Scientist: The target is bacterial arsenate reductase.

Target sequence: MARVVLYHNPACSKSRGAKQILTERGIDFDTVEYLKTPLDEAELRRILETIDDPPAELVRKDANFRELGLSAANYVTADAVVALLLEHPRLMQRPVVLRGDQGVIGRPSEKVEDLI

Starting binder: MNEEEFMRLYREAYRSMKKEDRERAQELAAAYRKNPDMKEEFLEFMRKFASPEAYERLKKLLN

Colleague: All structures and effects here come from computational predictions of the binding interface, not from measurements.

Scientist: What do the binder mutations Tyr14Arg, Arg22Tyr and Ala30Met do?

Colleague: Predicted affinity falls sharply. In the parent, Tyr14 lies against the target's loop from Asp52 to Pro55, Arg22 forms a salt bridge with its Asp52, and Ala30 touches its Val76. The candidate has no reliable pose, so its contacts cannot explain the drop.

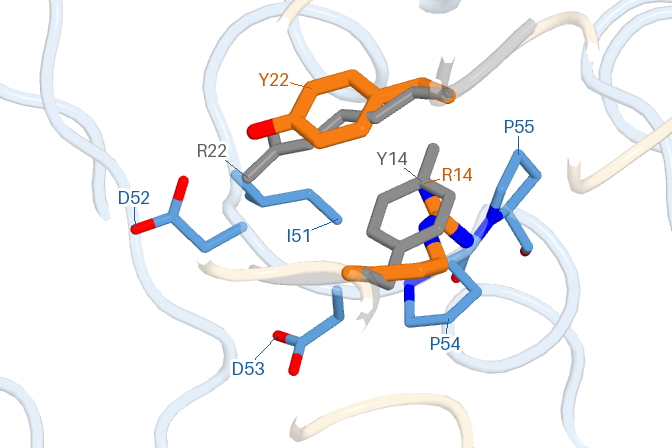
Tyr14Arg and Arg22Tyr overlaid on the parent's pose near target Asp52 to Pro55, with old side chains gray, new ones orange and target residues blue. Here and below, any dashes link polar atoms that lie close in one sampled model; the text counts only contacts that most of the models share.

Scientist: And Arg15Lys, Gln26Glu and Arg33Leu?

Colleague: They are predicted to boost binding, and this becomes the parent. Lys15 adds a salt bridge to the target's Asp53. Glu26 keeps glutamine's contacts with the target's Pro55 and Thr77, and its hydrogen bond to the Ala78 backbone. Leu33 still meets the target's Ala73, plausibly a better partner for leucine than for charged arginine. No one mutation can take the credit.

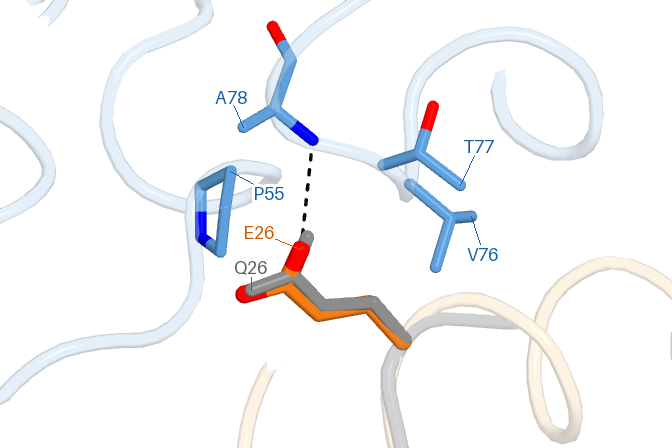
Gln26Glu beside target Pro55, Thr77 and Ala78.

Scientist: What about Arg11Gln, Arg22Lys and Ala29Asp?

Colleague: This is a much poorer predicted binder, with no dependable placement. Gln11 cannot form arginine's salt bridge to the target's Glu57, Lys22 shortens the side chain that reached its Asp52, and Asp29 puts charge where alanine grazed its Val76. Any of these might contribute.

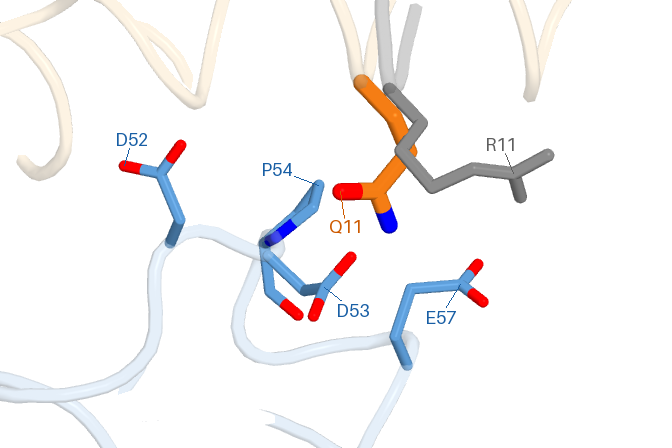
Arg11Gln overlaid on the parent's pose near target Pro54 and Glu57.

Scientist: Suppose Arg11Gln comes with Glu26Asp and Ala30Lys.

Colleague: Predicted affinity is far lower. Gln11 hydrogen-bonds to the target's Asp53, but the binder's salt bridges to Glu57 and Asp53 disappear. Asp26, one carbon shorter, loses the bond to the target's Ala78 backbone. Lys30 touches its Val76 and Thr77, apparently without compensating.

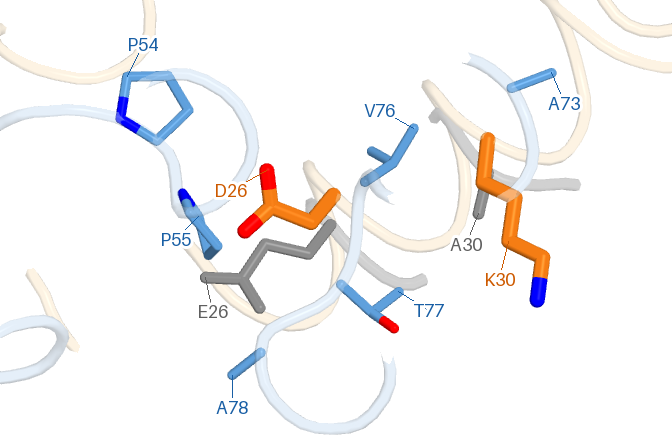
Glu26Asp and Ala30Lys near target Pro55, Val76, Thr77 and Ala78.

Scientist: How do Lys15Leu, Glu27Arg and Ala29Val fare?

Colleague: Predicted affinity decreases. Leu15 still touches the target's Asp52 but cannot pair with Asp53, and the binder's Arg11 switches to that aspartate from Glu57. Val29 gains contact with the target's Val76 as Ala30 loses it, so this may merely move a contact. Position 27 stays peripheral.

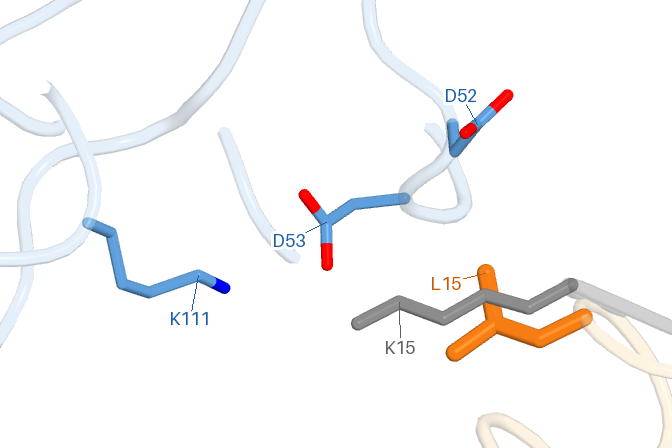
Lys15Leu near target Asp52, Asp53 and Lys111.

Scientist: What happens with Glu26Leu and Lys34Leu?

Colleague: They are predicted to diminish binding greatly. Leu26 retains the target's Pro55 but loses Thr77 and the hydrogen bond to Ala78. Leu34 only brushes the target's Asn74, where lysine made firmer contact. These spots on the binder's second helix may prefer long polar side chains.

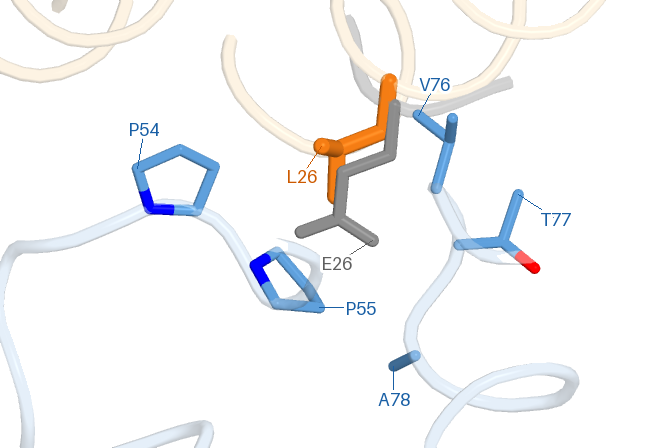
Glu26Leu near target Pro55, Thr77 and Ala78.

Scientist: And Lys15His, Glu27Gln and Ala29Tyr?

Colleague: Predicted affinity drops steeply, and the pose is uncertain. Histidine is mostly neutral, so it would poorly replace lysine's salt bridge to the target's Asp53. Positions 27 and 29 had only marginal contacts, though bulky tyrosine might crowd the target's Val76.

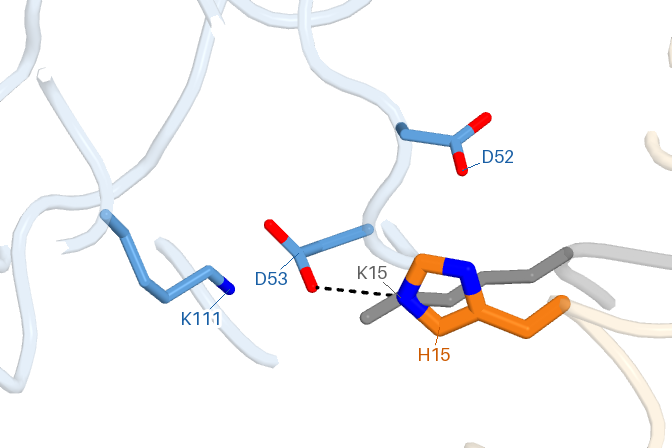
Lys15His near target Asp52, Asp53 and Lys111.

Scientist: What do Met7Phe and Tyr14Trp give?

Colleague: A better predicted binder, which becomes the parent. Both sit on the first helix. Met7 scarcely reached the target, whereas Phe7 packs against its Ala56, Ala72 and Val76, a nonpolar patch that should suit a ring. Trp14 covers the target's Asp52, Asp53 and Pro54, giving up Pro55. The binder's Arg11 now pairs with Asp53, and Lys15 with Asp52.

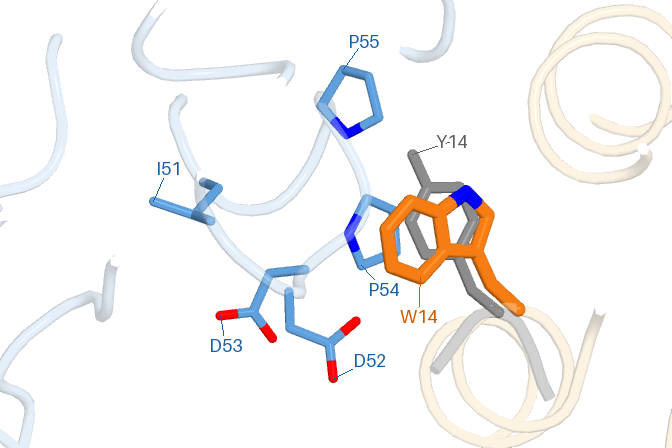
Tyr14Trp against target Ile51 to Pro55.

Scientist: How about Glu3Asp and Tyr10Ser?

Colleague: Predicted affinity is much lower. Neither new residue keeps steady contact. Glu3 only skimmed the target's Ala72, but Tyr10 rested on its Pro54. Aromatic rings pack well on proline, so losing this one is the likelier cause.

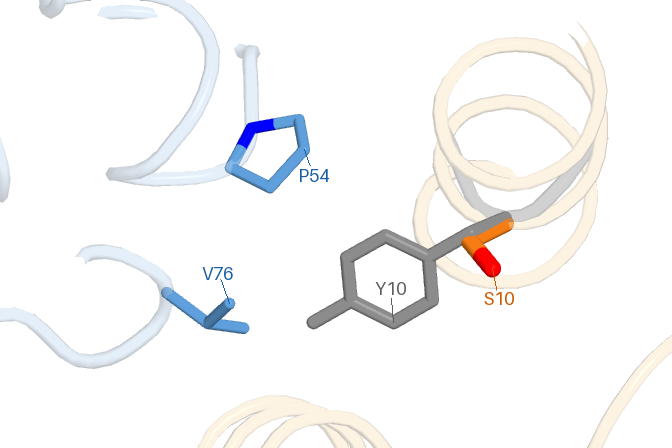
Tyr10Ser near target Pro54 and Val76.

Scientist: And Leu33Val with Lys34Thr?

Colleague: Predicted affinity falls. Val33 still touches the target's Ala73, while Thr34 meets Ala73 instead of Asn74. The shorter reach may matter, and both new residues are beta-branched, which generally suits a helix less well.

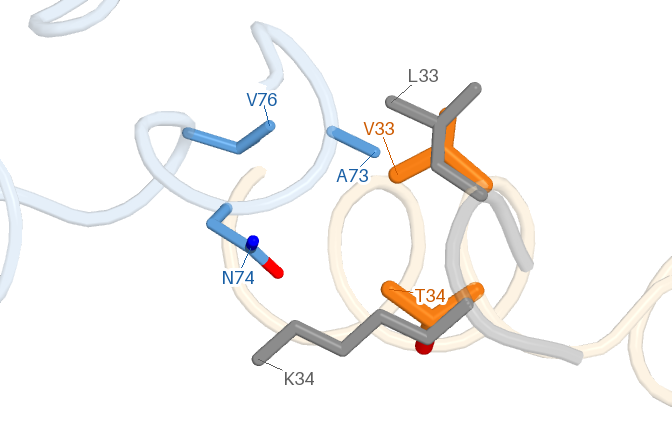
Leu33Val and Lys34Thr beside target Ala73 and Asn74.

Scientist: What follows from Phe7Leu and Trp14Tyr?

Colleague: They are predicted to diminish binding. Leu7 loses the packing on the target's Ala56 and Val76 and only grazes Glu57 and Ala72, suggesting it fills that patch poorly. Tyr14 trades the target's Asp52 for Pro55.

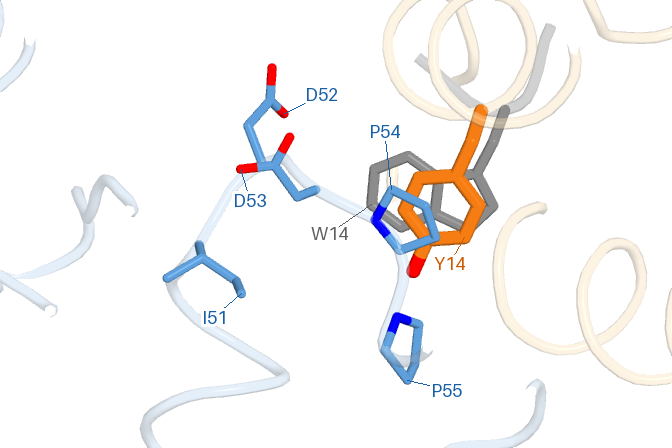
Trp14Tyr against target Ile51 to Pro55.

Scientist: And Phe7Val with Glu26Lys?

Colleague: Predicted affinity decreases sharply, with no trustworthy pose. Valine may be too small for the patch phenylalanine covered, and Lys26 reverses the charge beside the target's Pro55. Their effects cannot be separated.

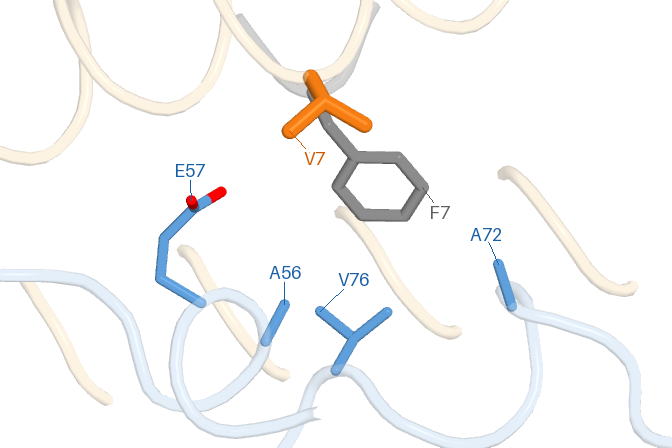
Phe7Val overlaid on the parent's pose near target Ala56, Ala72 and Val76.

Scientist: What about Phe7Tyr, Glu26Leu and Lys34Met?

Colleague: That makes a far poorer predicted binder. Tyr7 keeps the ring's contacts and adds a hydrogen bond to the target's Ala72 backbone. Leu26 still touches its Pro55, while Met34 hardly reaches its Asn74. The contacts don't explain so large a drop, but making 26 and 34 nonpolar also went badly earlier, so tyrosine may not be responsible.

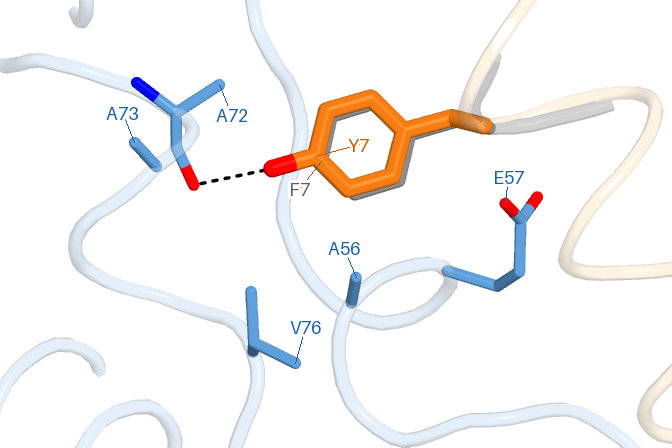
Phe7Tyr near target Ala56, Ala72 and Val76.

Scientist: What if Trp14Tyr is paired with Asn2Ser?

Colleague: Predicted affinity is essentially unchanged, and the parent stays. Position 2 makes no lasting contact either way, and Tyr14 again swaps the target's Asp52 for Pro55. Either ring seems to serve, which points to position 7 as the main source of both the gain with Met7Phe and the loss with Phe7Leu.

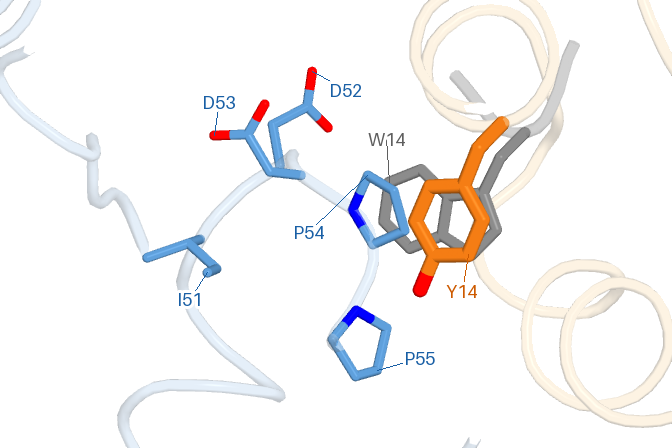
Trp14Tyr beside target Asp52, Asp53, Pro54 and Pro55.

Scientist: How do Phe7Met, Tyr10Arg and Lys19Met do?

Colleague: Predicted affinity falls a long way. Met7 and Arg10 only brush the target, where the two rings covered its nonpolar patch and Pro54. Met19 loses a faint contact with the target's Glu49, and the binder's Lys15 lets go of Asp52. The missing rings probably matter most.

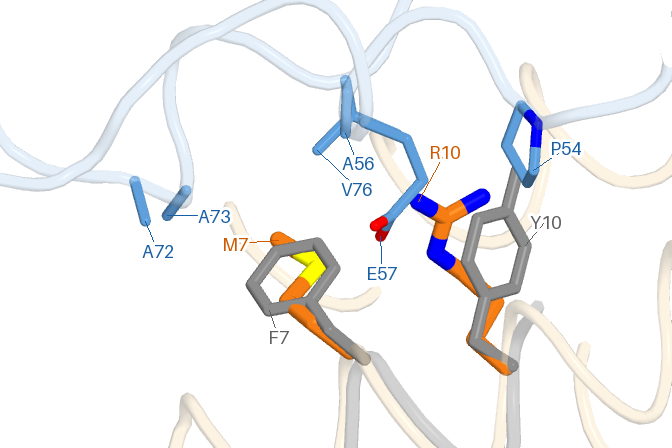
Phe7Met and Tyr10Arg near target Pro54, Ala56, Ala72 and Val76.

Scientist: And Tyr10Leu, Lys15Ala and Arg22Lys?

Colleague: Predicted affinity is far lower. Leu10 leaves the target's Pro54, suggesting that being nonpolar is not enough there. Ala15 loses both the salt bridge and the backbone hydrogen bond to the target's Asp52, although Lys22 still pairs with that residue.

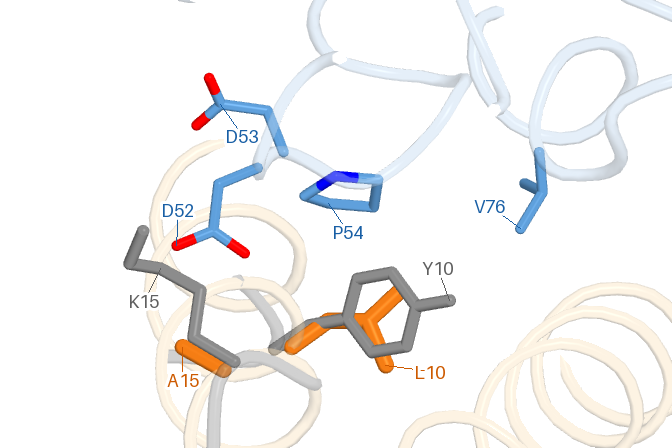
Tyr10Leu and Lys15Ala near target Asp52, Asp53 and Pro54.

Scientist: What comes of Lys15Glu, Glu26Ser and Glu27Pro?

Colleague: Predicted affinity decreases. Glu15 puts negative charge beside the target's Asp52 and Asp53, probably repelling them. Ser26 shifts from the target's Pro55 to Val76 and Thr77, and Pro27 may strain the helix. The binder's Trp14 gains hydrogen bonds to the backbone of both aspartates, perhaps softening the loss.

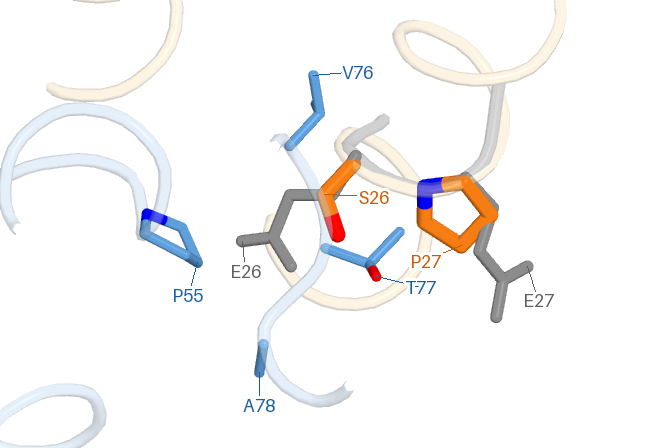
Glu26Ser and Glu27Pro near target Pro55, Val76 and Thr77.

Scientist: And Arg22Lys, Leu33Trp and Lys34Arg?

Colleague: They are predicted to diminish binding substantially. Lys22 keeps the salt bridge to the target's Asp52, but the binder's Lys15 loses its bonds there. Trp33 still meets the target's Ala73, gaining no partners for its bulk, and Arg34 only grazes its Asn74. The contacts don't single out a cause.

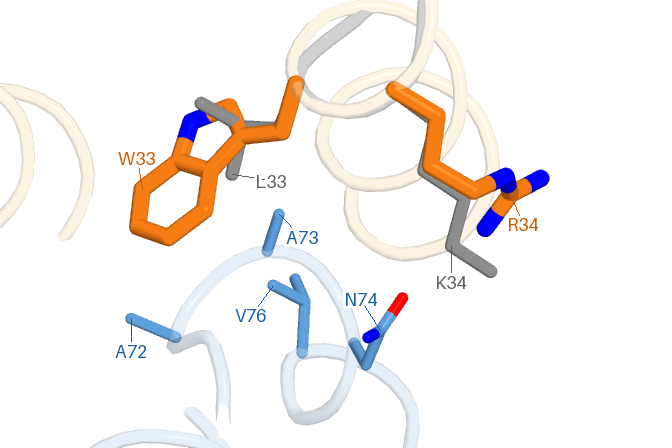
Leu33Trp and Lys34Arg beside target Ala73 and Asn74.

Scientist: Which design comes out best?

Colleague: The one carrying Met7Phe, Tyr14Trp, Arg15Lys, Gln26Glu and Arg33Leu. Its predicted affinity is far higher than the starting binder's, and its interface is modelled with confidence.

Final binder: MNEEEFFRLYREAWKSMKKEDRERAEELAAAYLKNPDMKEEFLEFMRKFASPEAYERLKKLLN

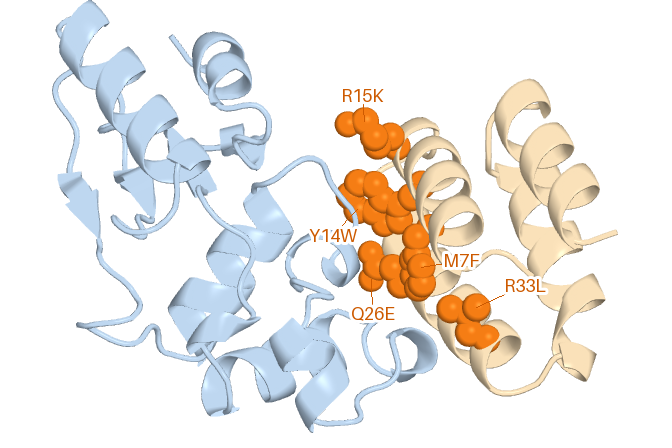
The final complex, with the target pale blue, the binder pale orange and side chains that differ from the start as orange spheres.

Scientist: So what does this target want from a binder?

Colleague: The predictions favor three rings on the binder's first helix: phenylalanine at 7 on the target's Ala56, Ala72 and Val76, tyrosine at 10 on its Pro54, and tryptophan or tyrosine at 14 along its Asp52 loop. They also favor positive charge from the binder's Arg11, Lys15 and Arg22 facing the target's Asp52, Asp53 and Glu57.

On the second helix, they favor Glu26 by the target's Pro55, small Ala30 on its Val76, Leu33 on its Ala73 and Lys34 by its Asn74.

They disfavor nonaromatic residues at 7 and 10, neutral or acidic ones at 11 and 15, and making 26 and 34 nonpolar together. Every candidate that replaces Arg22, even with lysine, is a much poorer predicted binder. Since mutations always come in groups, each of these preferences remains an inference.